# Side-chain substitutions in an antibody Fv against a DUF2805 protein

The surface covered by this antibody Fv was largely helical, formed by two stretches of a DUF2805 domain-containing protein from Burkholderiales. It mixed aliphatic side chains and a tryptophan with charged residues, and it included a short loop between helices. All structures and binding outcomes described here were computed predictions, not measurements.

Target sequence: MAKTAPRLSPEDLKRVIATAWEDRPPYNKVLLEHGIGHGALVALLKRELTPTAYKLWTARGKAAKGPASKSTWPHGR

Starting Fv: VH: EVQLVQSGAEVKKPGSSVKVSCKASGGIFSDLAISWVRQAPGQGLEWMGVIDLVFGTTNYAQKFQGRVTITADESTSTAYMELSSLRSEDTAVYYCARPDKLLGPPYYWGQGTLVTVSS VL: NFMLTQPHSVSESPGKTVTISCTRSSGSIGSSVFQWYQQRPGSAPTTVIYENSLRPSGVPDRFSGSIDSSSNSASLTISGLKTEDEADYYCQSFELLRFLLVFGGGTKLTVL

Numbering runs sequentially along each chain, without a standard antibody scheme. Binder residues are marked VH or VL, and all others belong to the target. Each variant was made from, and compared with, the best design so far, called the incumbent.

## 1. VH aspartate 52 to isoleucine and VL leucine 97 to arginine

The predicted verdict on these substitutions was strongly destabilizing for binding. In the starting design, VH Asp52 in CDR-H2 had no consistent target partner, while VL Leu97 in CDR-L3 rested against target Leu56. The variant could not be placed reliably on the target, so its contacts offered no explanation.

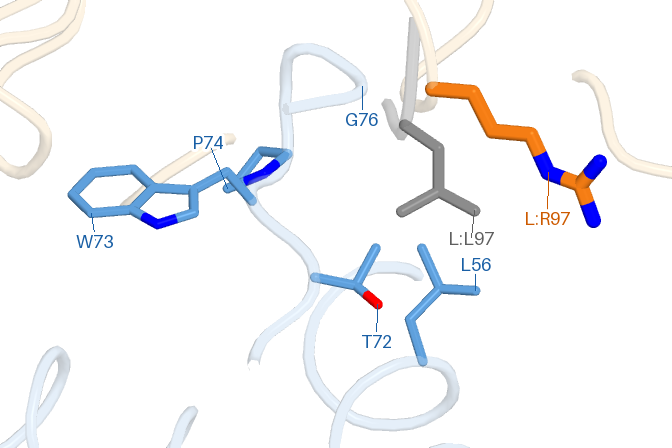
VL leucine 97 to arginine, overlaid on the earlier pose near target Leu56, Trp73 and Pro74, with the old side chain gray, the new one orange and target residues blue. Throughout, dashed lines are the polar contacts of just the one model drawn; only those that persist from model to model count as bonds in the text.

## 2. VH leucine 102 to glycine and VL valine 33 to isoleucine

When this pair entered the incumbent, predicted binding declined sharply. VH Leu102 in CDR-H3 had touched target Leu13 and Glu48 and formed backbone hydrogen bonds with Glu48 and Thr50. VL Val33 in CDR-L1 had met target Thr52. No dependable pose emerged for the variant. Glycine removes side-chain packing and loosens the backbone, a plausible cost here, although its effect was not isolated.

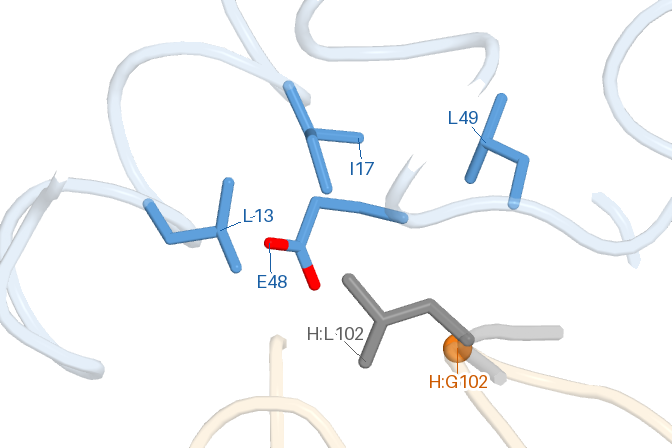
VH leucine 102 to glycine, overlaid on the earlier pose among target Leu13, Ile17, Glu48 and Leu49.

## 3. VH aspartate 31 to leucine and VL leucine 97 to arginine

Together these substitutions were predicted to favor complex formation. VH Asp31 in CDR-H1 had lacked a stable contact, whereas VH Leu31 reached target Leu13 and Lys14, whose hydrocarbon portions suit a nonpolar neighbor. VL Arg97 kept the contact with Leu56 and added a backbone hydrogen bond to His75.

Both substitutions were carried forward. Because the same arginine appeared in variant 1, suspicion for that loss shifted toward VH Ile52.

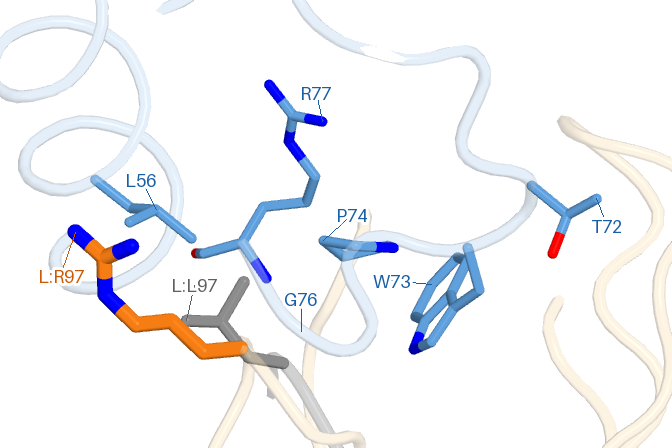
VL leucine 97 to arginine beside target Leu56, Trp73, Pro74 and Arg77.

## 4. VH valine 54 to phenylalanine and VH lysine 101 to asparagine

This variant was computed to be destabilizing for binding. VH Val54 had touched target Ile17, and the larger phenylalanine also reached Lys14. VH Asn101 preserved the lysine's packing against Leu49 and Thr50 and hydrogen-bonded to the backbone of Arg47. Further hydrogen bonds joined VH Ser30 to Lys14 and VH Asn59 to His75. These gains did not explain the decline, and the incumbent stayed.

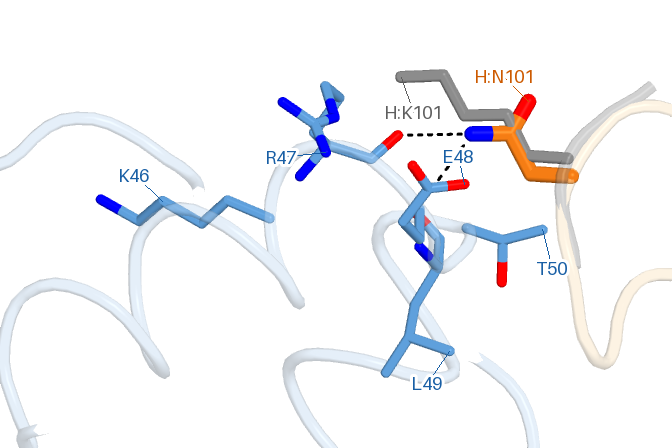
VH lysine 101 to asparagine alongside target Arg47, Glu48, Leu49 and Thr50.

## 5. VL valine 33 to methionine and VL arginine 97 to asparagine

With these substitutions in place, modelled binding fell steeply. VL Met33 met target Thr52 as valine had. VL Asn97 remained against Leu56 but lost the backbone hydrogen bond to His75. A short polar amide may be a poor neighbor for leucine, or methionine may have fitted less well, but the paired change could not separate these possibilities.

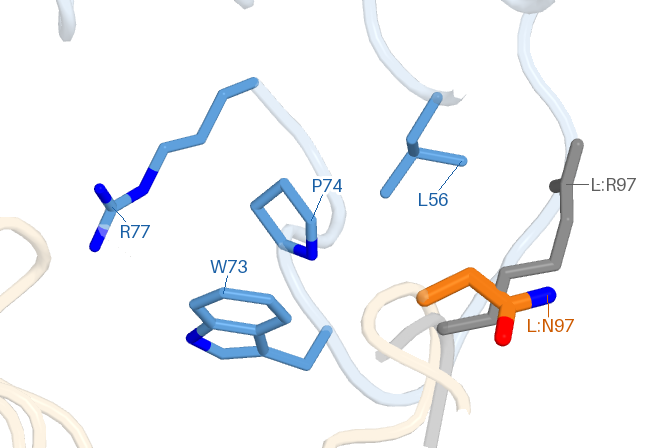
VL arginine 97 to asparagine near target Leu56, Trp73, Pro74 and Arg77.

## 6. VH serine 30 to phenylalanine and VH leucine 102 to valine

In the prediction, this pair favored complex formation. VH Ser30 had only grazed target Pro10 and Lys14, whereas VH Phe30 lay against Glu11. VH Val102 retained the backbone hydrogen bonds to Glu48 and Thr50 and the packing against Glu48 and Leu49, and it added Ile17. Neighboring VH Leu103 lost its contact with Leu49.

Beta-branched valine favors an extended backbone, which may have suited pairing with the target loop, although the phenylalanine could equally have supplied the gain. Both joined the incumbent.

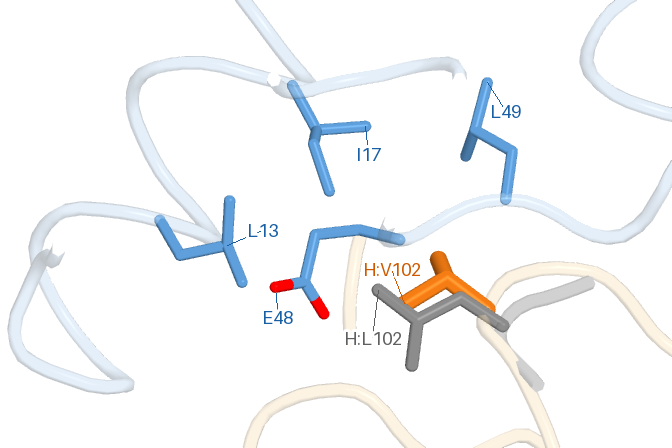
VH leucine 102 to valine among target Leu13, Ile17, Glu48 and Leu49.

## 7. VH lysine 101 to valine and VL arginine 97 to leucine

The computed effect on binding was severely destabilizing. VH Lys101 had lain along target Leu49 and Thr50, and VL Arg97 had engaged Leu56 and His75, but the variant gave no trustworthy pose. Since the starting design accommodated VL Leu97, the likelier cause was VH Val101, which lacked lysine's reach and charge.

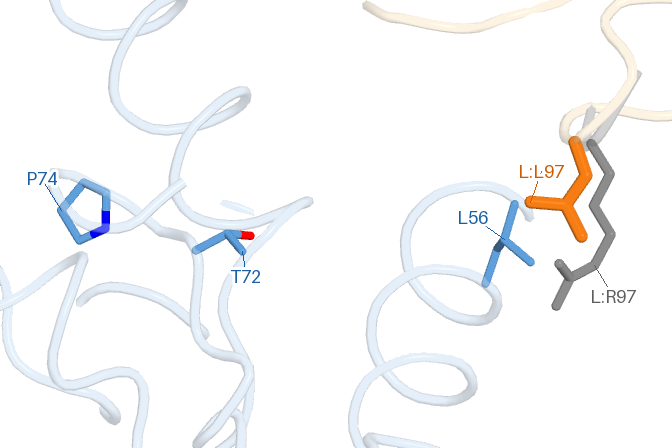
VL arginine 97 to leucine near target Leu56, Thr72 and Pro74.

## 8. VH phenylalanine 55 to leucine and VH threonine 57 to serine

When both CDR-H2 side chains were made smaller, predicted binding held about steady. VH Phe55 had covered target Ala18, Trp21 and Trp73, of which leucine kept only Trp21. VH Ser57 gave up the threonine's contact with Trp73, while VL Leu96 gained one with Trp21. The lost packing was apparently dispensable or compensated. The incumbent was retained.

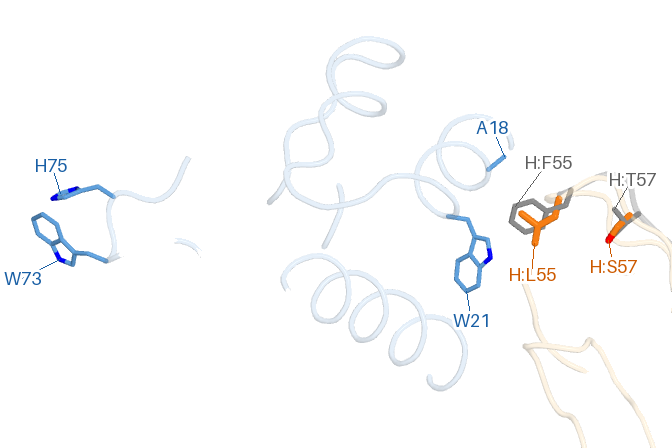
VH phenylalanine 55 to leucine and VH threonine 57 to serine with target Ala18, Trp21, Trp73 and His75.

## 9. VH leucine 103 to arginine and VL leucine 96 to phenylalanine

These substitutions were predicted to disfavor complex formation strongly. VH Leu103 had sat against target Trp21 and Ala53, and VL Leu96 against Ala53, Leu56 and Pro74. The variant's placement was too uncertain to assign contacts. A charge on this nonpolar patch, a bulky ring beside it, or both may have spoiled the fit.

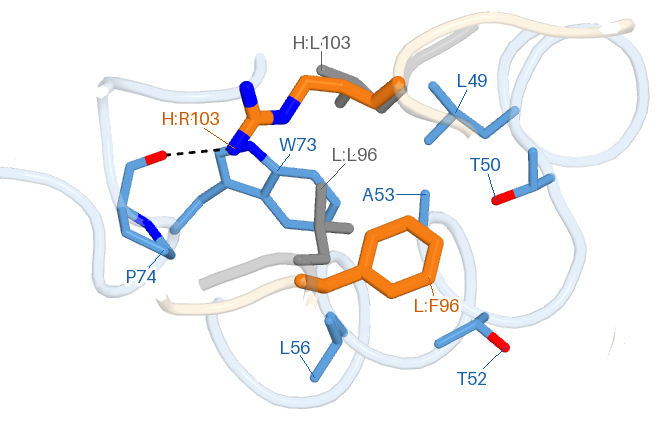
VH leucine 103 to arginine and VL leucine 96 to phenylalanine near target Leu49, Ala53, Leu56 and Pro74.

## 10. VH aspartate 52 to isoleucine and VH leucine 103 to isoleucine

The modelled verdict was strongly destabilizing for binding. VH Asp52 touched target His75 in the incumbent, but its replacement found no lasting partner. VH Ile103 kept Ala53, exchanged Trp21 for Trp73 and made a backbone hydrogen bond to Thr50, while VH Val102 lost its own bond to that residue. New contacts from VH Phe30 to Lys14 and VH Lys101 to Glu48 evidently did not compensate. VH Ile52 had now accompanied two large losses.

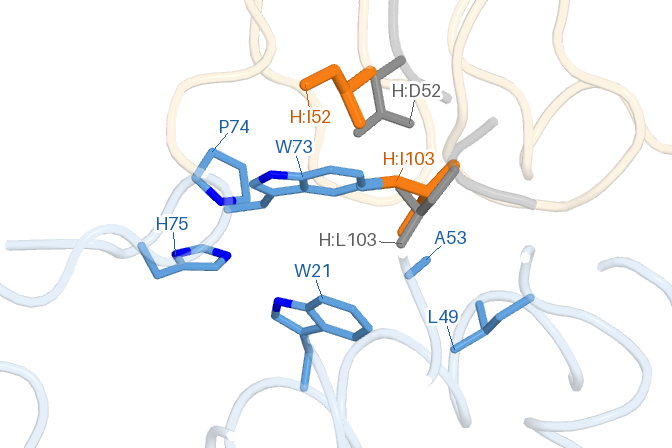
VH aspartate 52 and VH leucine 103, each changed to isoleucine, with target Trp21, Ala53, Trp73 and His75.

## 11. VH phenylalanine 30 to serine and VH leucine 103 to isoleucine

Once this pair was introduced, predicted binding declined. VH Ser30 gave up target Glu11 and merely brushed Pro10 and Lys14. VH Ile103 again kept Ala53, bonded to Thr50 and left Trp21, and VH Val102 lost Ile17. Reduced packing in either loop could have accounted for the result.

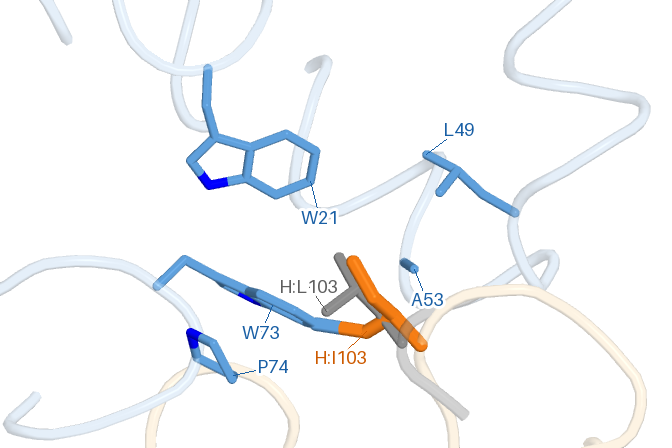
VH leucine 103 to isoleucine among target Trp21, Leu49, Ala53 and Trp73.

## 12. VH leucine 103 to isoleucine and VL leucine 96 to isoleucine

The two isoleucines were computed to disfavor complex formation. Here VH Ile103 retained target Trp21 and Ala53, adding Trp73 and the hydrogen bond to Thr50. VL Ile96 kept Ala53 and Leu56, traded Pro74 for Thr52 and Trp73, and formed a backbone hydrogen bond to Trp73. The contacts did not explain the decline, but they suggested that separation from Trp21 was not the whole difficulty with VH Ile103.

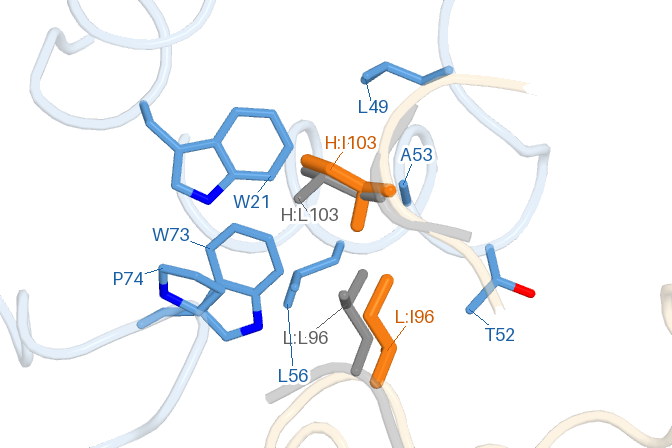
VH leucine 103 and VL leucine 96, each changed to isoleucine, with target Trp21, Thr52, Ala53, Leu56 and Trp73.

## 13. VL leucine 96 to isoleucine and VL arginine 97 to leucine

The predicted effect of this pair was stabilizing for binding. VL Ile96 held target Ala53 and Leu56, released Pro74 and gained Trp21 and Thr52. VL Leu97 stayed against Leu56 without the backbone bond to His75. Elsewhere, VH Lys101 gained Glu48 and VL Val33 lost Thr52.

Both substitutions were carried forward. Better nonpolar packing on the helices may have outweighed the lost hydrogen bond. The result also strengthened the inference that VH Val101 had been the liability in variant 7.

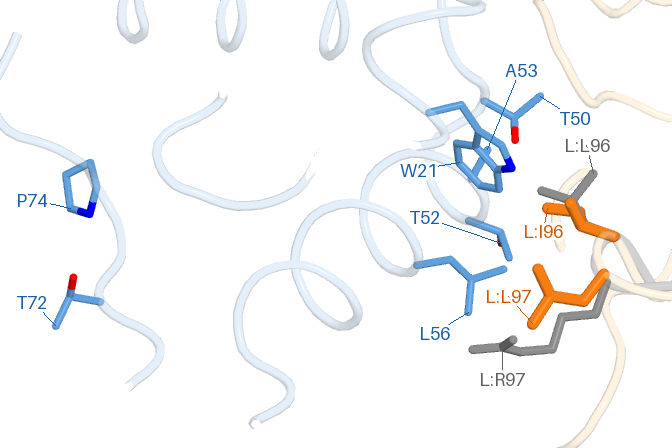
VL leucine 96 to isoleucine and VL arginine 97 to leucine with target Trp21, Thr52, Ala53 and Leu56.

## 14. VH leucine 31 to valine and VH leucine 53 to aspartate

When the incumbent received these substitutions, modelled binding dropped greatly. Both leucines had only skimmed target Lys14, whereas VH Val31 packed against it and VH Asp53 formed a salt bridge with it. VL Val33 also regained Thr52. However, VH Phe55 lost Ala18, VL Ile96 lost Trp21, and VH Val102 lost its backbone bond to Thr50. A salt bridge must repay the cost of removing water from its charges, and this one probably could not also offset those losses.

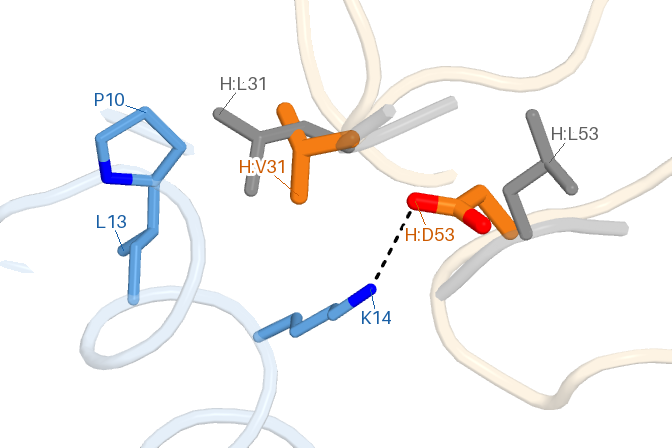
VH leucine 31 to valine and VH leucine 53 to aspartate beside target Pro10, Leu13 and Lys14.

## 15. VH leucine 103 to isoleucine and VL isoleucine 96 to leucine

This exchange of isomers was predicted to disfavor complex formation heavily. VH Ile103 left target Trp21 and Ala53 for Trp73. VL Leu96 kept Thr52, Ala53 and Leu56 but also lost Trp21, while VH Leu53 gained a backbone hydrogen bond to Lys14. Because side-chain size was unchanged, the result suggested that branching governed the fit at this patch.

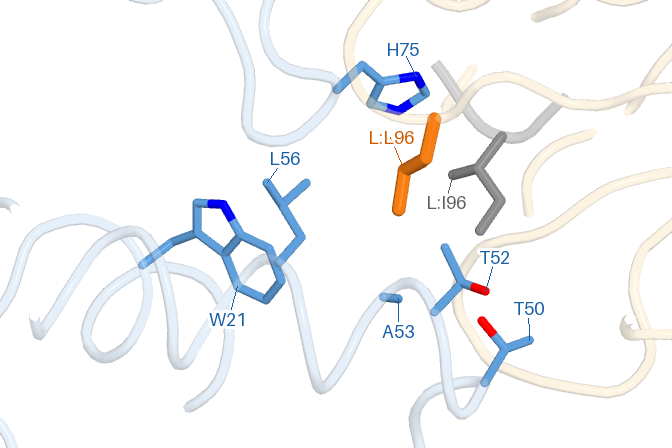
VL isoleucine 96 to leucine among target Trp21, Thr52, Ala53 and Leu56.

## The resulting design and the target's preferences

Variant 13 was the best overall, with predicted binding far better than that of the start and an interface modelled with moderate confidence. It carried VH serine 30 to phenylalanine, VH aspartate 31 to leucine, VH leucine 102 to valine and VL leucine 96 to isoleucine.

Final Fv: VH: EVQLVQSGAEVKKPGSSVKVSCKASGGIFFLLAISWVRQAPGQGLEWMGVIDLVFGTTNYAQKFQGRVTITADESTSTAYMELSSLRSEDTAVYYCARPDKVLGPPYYWGQGTLVTVSS VL: NFMLTQPHSVSESPGKTVTISCTRSSGSIGSSVFQWYQQRPGSAPTTVIYENSLRPSGVPDRFSGSIDSSSNSASLTISGLKTEDEADYYCQSFEILRFLLVFGGGTKLTVL

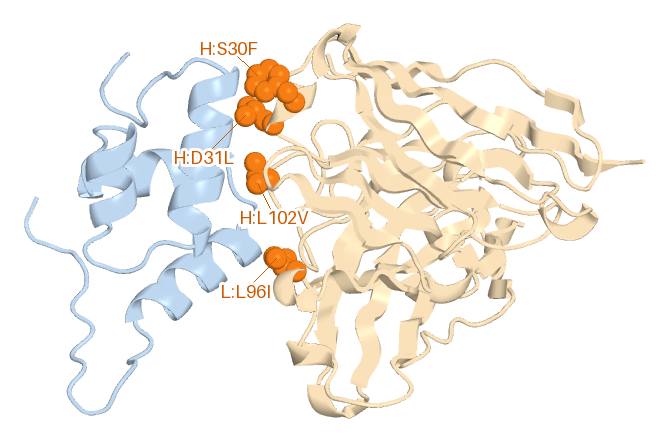
The whole final complex, with the target pale blue, the binder pale orange and side chains that differ from the start as orange spheres.

The predictions favored a CDR-H3 paired with the target's short loop and surrounded by nonpolar packing. The long VH Lys101 lay along Glu48, Leu49 and Thr50, the compact VH Val102 met Ile17 and bonded to the backbones of Glu48 and Thr50, and VH Leu103 covered Trp21 and Ala53. Aliphatic VL Ile96 and VL Leu97 extended that patch to Leu56. VH Val54 covered Lys14 and Ile17, and VH Phe55 covered Ala18 and Trp21, although leucine was tolerated in its place.

Among polar contacts, VL Glu51 hydrogen-bonded to Thr52, and framework VH Glu74 formed a salt bridge with Lys14 despite lying near the like-charged Glu11. Neither was varied. Hydrophobic residues at VH 30 and 31 accompanied gains, though neither was a principal final contact.

Since substitutions came in pairs, individual warnings remained inferences. The predictions argued most consistently against replacing VH Leu103, even with isoleucine, and against replacing VH Asp52 or VH Lys101. They also cautioned against glycine at VH 102, and against gaining polar contacts at the expense of the backbone pairing and the packing around target Trp21.